# Mutating a helical minibinder against a Tubulinosematidae WD40 repeat protein

The target was a WD40 repeat-containing protein from Tubulinosematidae, and the sequence used may be just one domain of it.

Target sequence: MRGILQDSTNSLKENGPKKLPITTREGLINDLSELAKSITDHNLIYDLKQCIDLLKGEDIPLINDYKESIAELAMENEKLFEEKADLIVENEYLKREIEKYKLNENK

The site was mostly helical. Nonpolar target residues such as L28, L44, C51, L54 and I70 lay among charged ones, including R25, D31, D41, D47 and E78.

Starting binder: SEEALLRSGTKLIITLLIAVYIIEDEISAGVSPEGKRRLRSQIRILLRKIEEMKKRLEKSPSIAAKILIRTLNYLKEELEELLKELA

Backbone model:
């Protein structure tokens, strides 16, 4: 799998298809570009063009504007995930306590 | 609706593209063990978001949904590679 630097170095000895990793990214750019042409929703068209620009590496200044939003969403989701995990553990504990109660009640 | 689904998927893709750039930049600048734990946690959340969105998109037969799924799979691979780098 590719690390940060891997795709930039794969261009050195190209005898076959020249755009092995770049073609994959470029294939997405082409697919998203064609999709944007077939859409009538102006908001979706705008968002698709943002995706295309980012895939091309062009919309770097916007990254700063999104950085705090991404961090906030990621932290909120982590909090919810941890709360879910805690509830799962508590649920299993309560199930065991109910089984103990049933055994204690029974002959 | 199909249009709301495609908007949600596209917005997630924007977020993921920016997140990958930011995370790659932080790794390149050098990251402490505390920073690595934070970045790994962030990546795991994003990977959950990708899988949740893919499940929603898979219900749509449209070509648009399939293109978004392909894009999400590409970004999933990028994030998984970053997670290995942060191990």

This 87-residue minibinder laid helix 1 along the target from D41 to I70. Helix 2 met the stretch from target A74 to F81, and helix 3 the stretch from R25 to L35. All structures and binding changes described here were computed by a model, not measured. Each trial mutated the binder and was compared with the parent sequence, the best design up to that point.

## Trial 1: I18V/V20S/E85V

I18V/V20S/E85V made predicted binding stronger, and the variant became the parent sequence. Only binder position 18, in helix 1, touched the target steadily. Isoleucine there had packed against target L54, I63, Y66 and I70, whereas the shorter valine kept just L54 and Y66. The pose shifted, so a smaller side chain may have let the helix settle differently, but the contacts alone did not explain the gain.

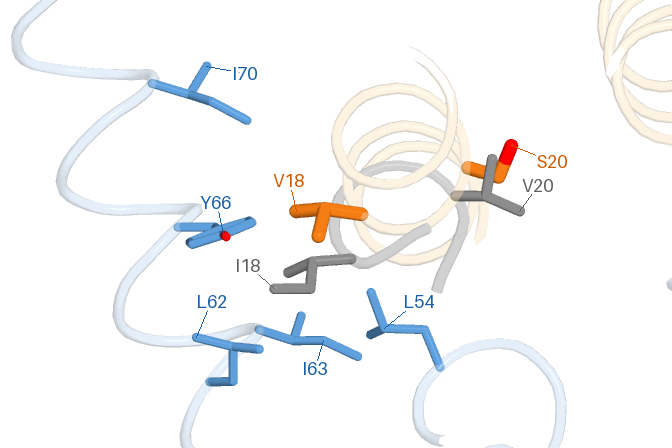
I18V and V20S near target L54, I63, Y66 and I70, with old side chains gray, new ones orange and target residues blue. In every panel, a dashed line is a polar contact in that particular model; a bond that most other predictions lack is treated as absent in the text.

## Trial 2: R7H/D25E/I67Y

With R7H/D25E/I67Y, predicted binding was weaker. Binder H7 made a hydrogen bond to target D41 where arginine had formed a salt bridge, while E25 preserved the bridge to target K67. In helix 3, the bulkier Y67 stayed on target D31 but exchanged L32 for L35. Binder Y21 also lost its hydrogen bond to the backbone of target L54. The cost could not be assigned to any one mutation.

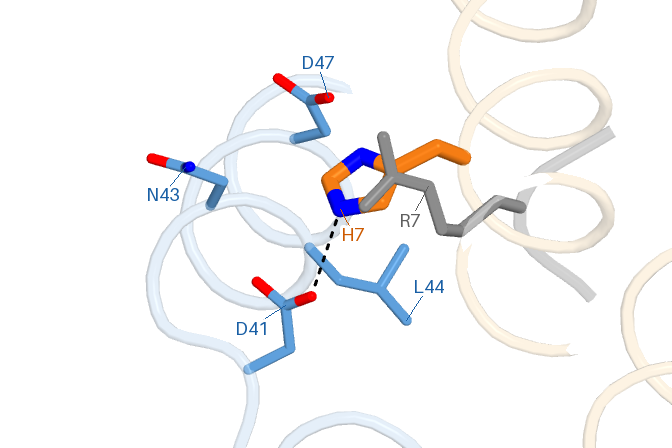
R7H beside target D41, N43, L44 and D47.

## Trial 3: V85E

V85E left predicted binding essentially unchanged, and the parent sequence stayed. This restored the original glutamate in helix 3, where neither side chain had a steady contact with the target. The earlier gain therefore probably came from I18V, V20S or the pair together.

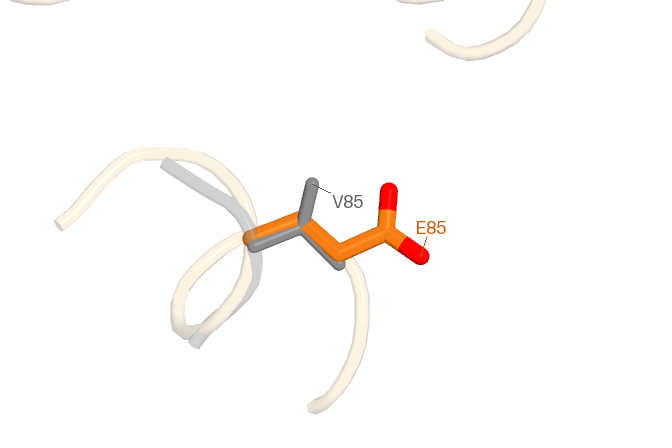
V85E, with no target residue near enough to be drawn.

## Trial 4: Y21H/I22F/R70L

By the model, Y21H/I22F/R70L was about as likely to bind as the parent sequence. Binder H21 still touched target I63 but lacked tyrosine's hydrogen bond to the L54 backbone. F22 spread beyond target K67 onto Y66 and I70, while the salt bridge from binder D25 to target K67 disappeared. Binder position 70 remained at the fringe with either side chain. Added packing may have offset the lost polar contacts.

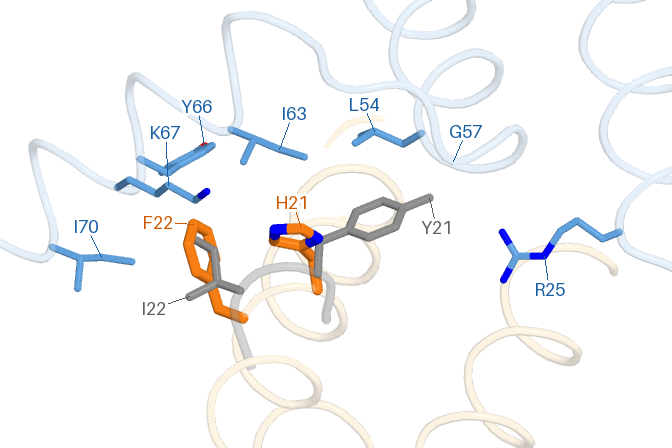
Y21H and I22F among target L54, I63, Y66, K67 and I70.

## Trial 5: I13Y/R70Y/Y74M

Predicted binding weakened with I13Y/R70Y/Y74M. Binder Y13 still lay against target C51, and Y70 rested more fully on L28. M74 kept target L28 but gave up the packing and hydrogen bond that tyrosine had made with R25. The pose moved, bringing binder V18 and A19 onto target I70 and breaking the bridge from binder D25 to target K67. Losing the grip on R25 was a plausible cause, though not an isolated one.

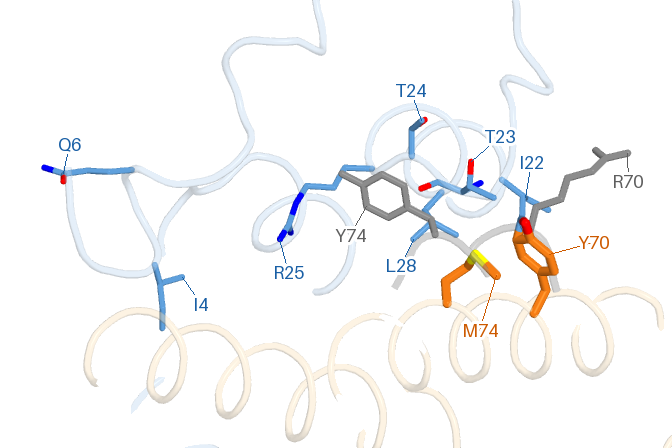
Y74M and R70Y near target T23, T24, R25 and L28.

## Trial 6: I22M

I22M made predicted binding much stronger and was carried forward into the parent sequence. Isoleucine at this helix 1 position had packed only against target K67, while methionine also reached I70. Nearby, binder T15 gained target I70, and V18 gained I63 and I70. This came despite the loss of binder Y21's contact with target I63 and of the bridge from binder D25 to target K67. A flexible, unbranched side chain probably helped the helix seat against this nonpolar patch.

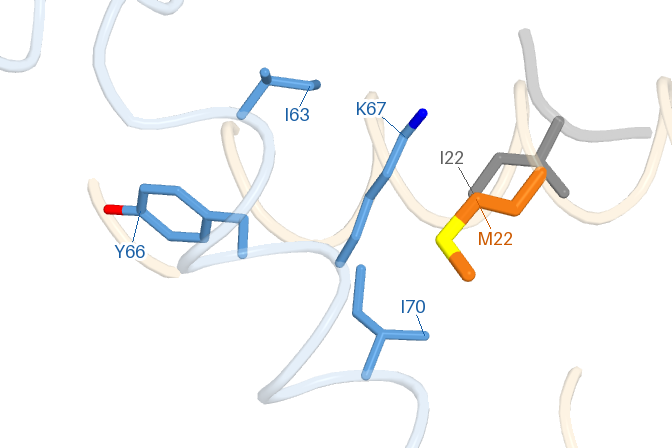
I22M against target I63, Y66, K67 and I70.

## Trial 7: I14K/R70V/T71W

The model rated I14K/R70V/T71W far less likely to bind. It could not place the variant reliably, so only the old contacts offered clues. Binder I14 had been surrounded by target D47, Q50, C51, L54 and Y66, while R70 had paired with D31 and T71 had touched L28. Burying a lysine charge or crowding L28 with tryptophan could each have disrupted the interface.

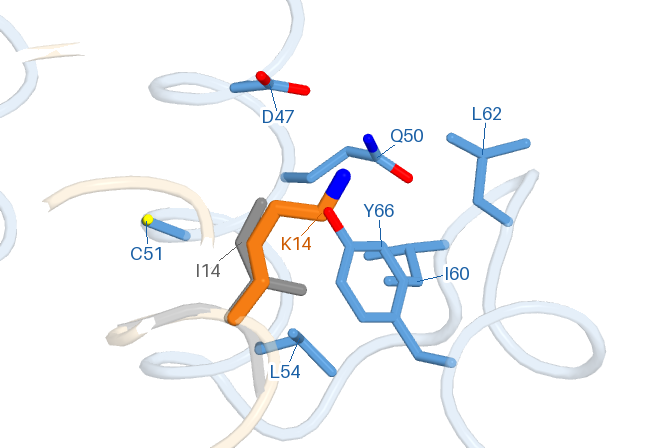
I14K, with the variant laid onto the earlier design's pose, among target D47, Q50, C51, L54 and Y66.

## Trial 8: I45L

I45L had no appreciable effect on predicted binding and was not kept. In helix 2, leucine retained isoleucine's contact with target N77 and added L73. The side chains are alike in size and greasiness, and the extra reach apparently mattered little.

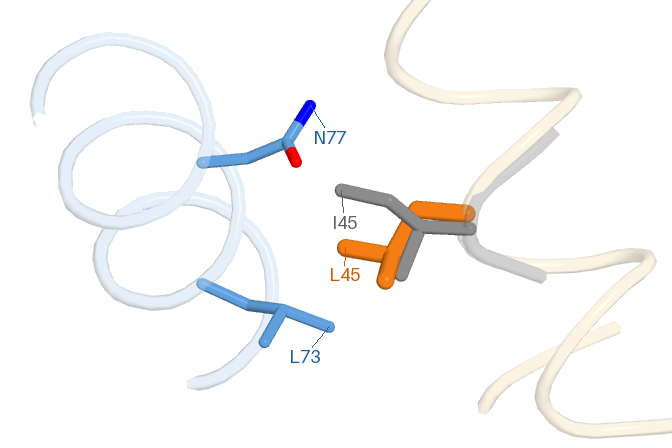
I45L next to target L73 and N77.

## Trial 9: E3N

Predicted binding held level with E3N. Binder E3 had sat close to the like charge of target D41, and the neutral asparagine only grazed D41 and L44. Meanwhile, binder R7 switched its salt bridge from target D41 to D47, and T10 came off L44. Any relief of repulsion seemed small or was cancelled by this rearrangement.

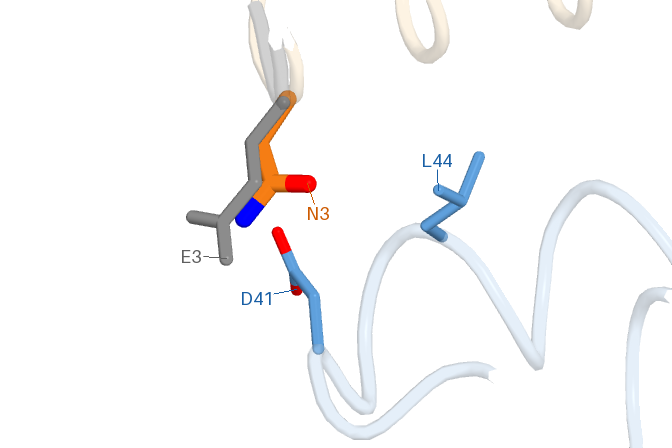
E3N beside target D41 and L44.

## Trial 10: R7H/I67R/R70N

R7H/I67R/R70N was, by the model, neither more nor less likely to bind. Binder H7 gave up the salt bridge to target D41 and hydrogen-bonded to D47, which lost its bridge to binder K11. In helix 3, N70 let go of target D31, but R67 took over that pairing at the expense of packing on L32. The target aspartate thus seemed able to accept an arginine from either position.

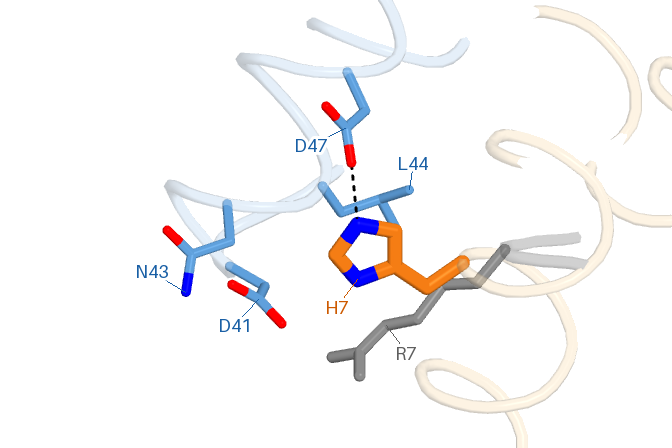
R7H with target D41, N43, L44 and D47.

## Trial 11: L17Y/R37H/Y74M

L17Y/R37H/Y74M gave much weaker predicted binding. Binder Y17 kept leucine's contacts with target L54 and L55 and added a hydrogen bond to R25, while binder Y21 lost its own bond to that arginine. H37 stayed on target F81 without the salt bridge to E78. M74 touched only target L28, abandoning T23, T24 and R25. Y74M had now appeared in two losing variants, which cast suspicion on it without proving it responsible.

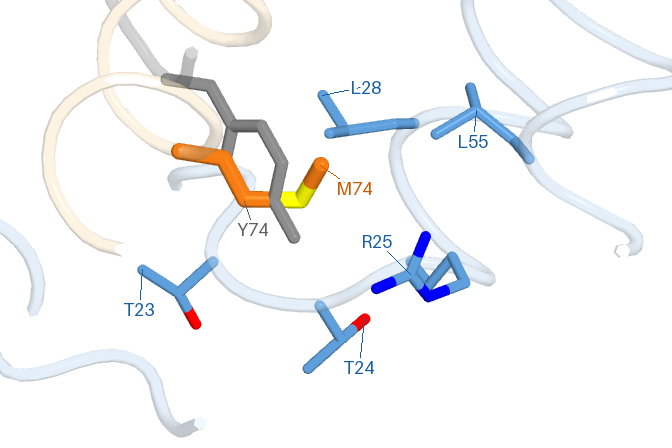
Y74M near target T23, T24, R25 and L28.

## Trial 12: T71N

T71N made little difference to predicted binding. Binder N71 held threonine's contact with target L28 and also touched L32. A modest polar side chain was evidently tolerated here, though it probably had little to offer these leucines.

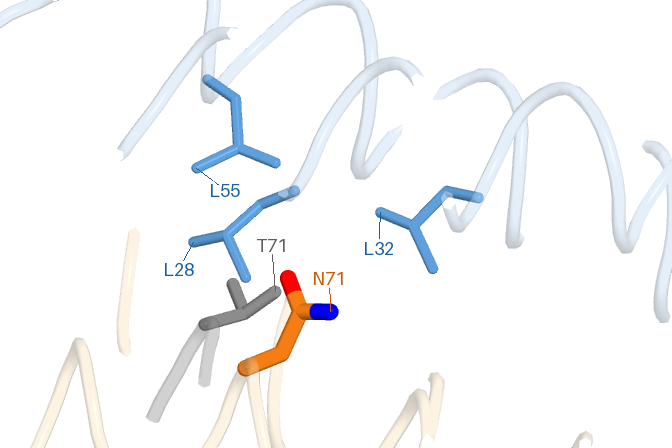
T71N beside target L28, L32 and L55.

## Trial 13: M22Q/R38K/I67V

With M22Q/R38K/I67V, predicted binding stayed close to that of the parent sequence. Binder Q22 only brushed target K67 and I70, K38 lay against target E78 as arginine had, and V67 added L35 to D31 and L32. Glutamine is unbranched like methionine, so shape may have mattered more at position 22 than direct nonpolar contact. Alternatively, the accompanying mutations masked a loss.

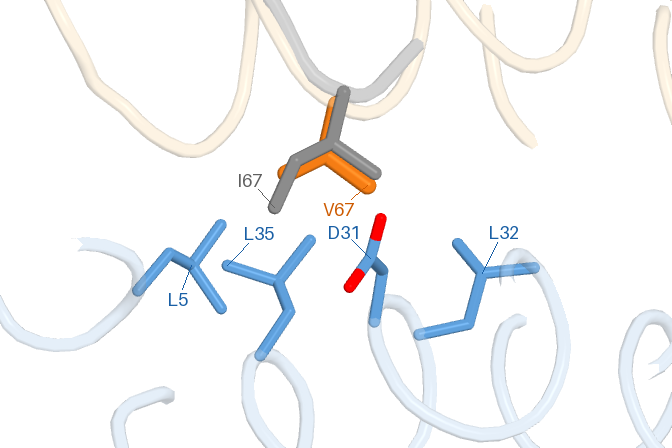
I67V against target D31, L32 and L35.

## Trial 14: L17F/M22F/R70E

Predicted binding fell sharply with L17F/M22F/R70E. Binder F17 still met target L54 and L55, and F22 added Y66, but the pose shifted. Binder I14 lost target L54 and Y66, and T15 lost I70, while Y21 moved onto I63 and K67. R70E also replaced the salt-bridge partner of target D31 with a like charge. The rings may have levered helix 1 out of place, although the charge reversal could have contributed.

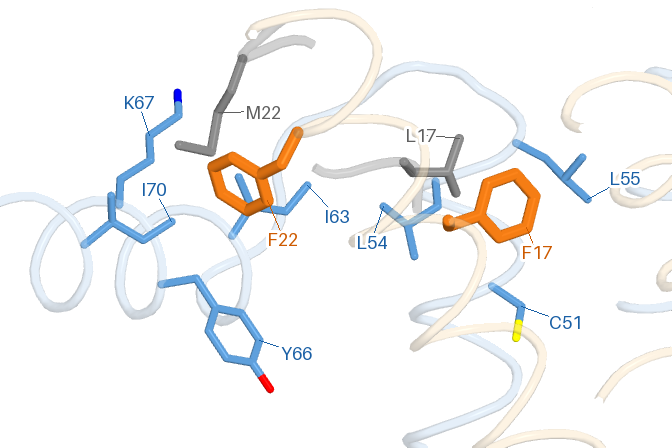
L17F and M22F along target L54, L55, Y66, K67 and I70.

## Trial 15: R7N

R7N left the binder about as likely to bind, by the model. Asparagine kept the packing against target L44 and replaced the salt bridge to D41 with a hydrogen bond. Since this mutation stood alone, it suggested that a positive charge was dispensable at this end of helix 1.

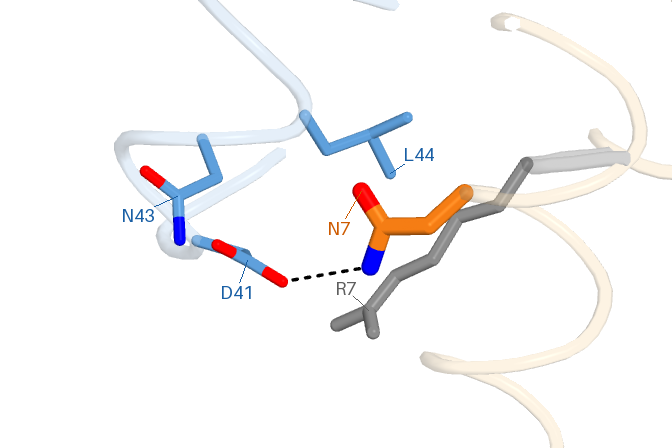
R7N near target D41, N43 and L44.

## Trial 16: I14L/L17D/A64E

For I14L/L17D/A64E, predicted binding was far weaker. Binder L14 lost target L54 and Y66 and picked up L62. D17 formed a salt bridge to target R2 but remained against L54 and L55, and E64 lay on L35 as alanine had. The pose shifted, pulling binder T15 and V18 off target I70. Placing carboxylates against leucines probably cost more than the new bridge returned.

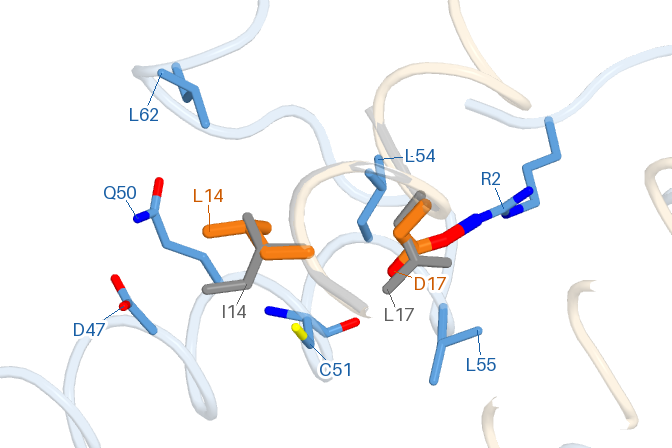
I14L and L17D, with the old binder laid onto the new pose, near target R2, C51, L54, L55 and L62.

## Trial 17: Y21I

Y21I produced no clear change in predicted binding and was not adopted. Binder Y21 had hydrogen-bonded to target R25 and the L54 backbone, besides packing on L54. Isoleucine only skimmed L54, and binder I14 lost that residue too. The contacts did not explain why these losses were tolerated.

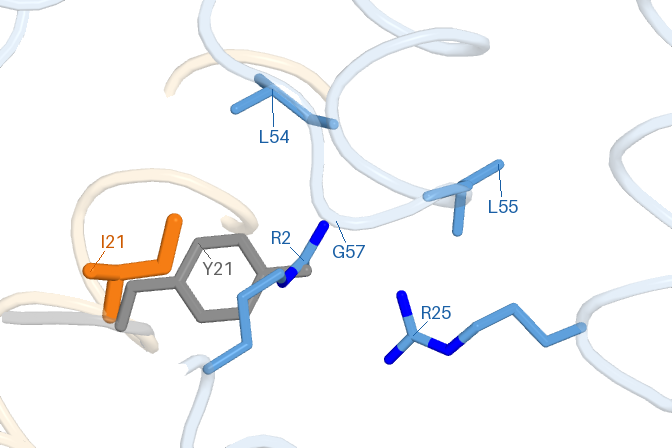
Y21I beside target R25, L54, L55 and G57.

## The resulting design

The best design came from trial 6 and carried I18V/V20S/I22M/E85V. Its predicted binding was much stronger than that of the starting binder, and its interface was modelled with confidence.

Final binder: SEEALLRSGTKLIITLLVASYMIEDEISAGVSPEGKRRLRSQIRILLRKIEEMKKRLEKSPSIAAKILIRTLNYLKEELEELLKVLA

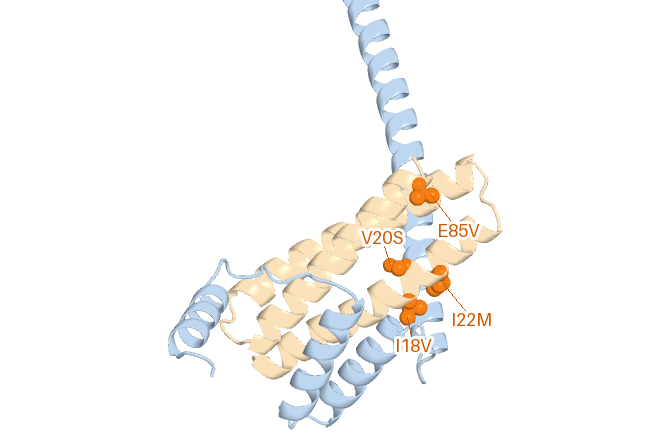
The whole final complex, with the target pale blue, the binder pale orange and side chains that differ from the start as orange spheres.

## What this target wants from a binder

The predictions favored aliphatic side chains along the middle of helix 1: binder I14 against target C51, L54 and Y66, L17 against L54 and L55, and V18 and M22 toward I70. Methionine in place of isoleucine at position 22 was the only gain traced to a single mutation, although glutamine was tolerated there in combination. On helix 3, the predictions favored keeping binder Y74, whose ring and hydroxyl engaged the target from T23 to L28.

The polar edges were more forgiving. Binder positions 3, 7, 21, 45 and 71 each accepted a substitution with little predicted effect, and target D31 could pair with arginine at binder position 67 or 70.

The changes to avoid were charges at binder positions 14 and 17, aromatic rings at 17, and loss of the tyrosine at 74. Tryptophan at 71 and an acid at 70 were also suspect. All of these were tested only alongside other mutations, so their individual costs to predicted binding remained inferences.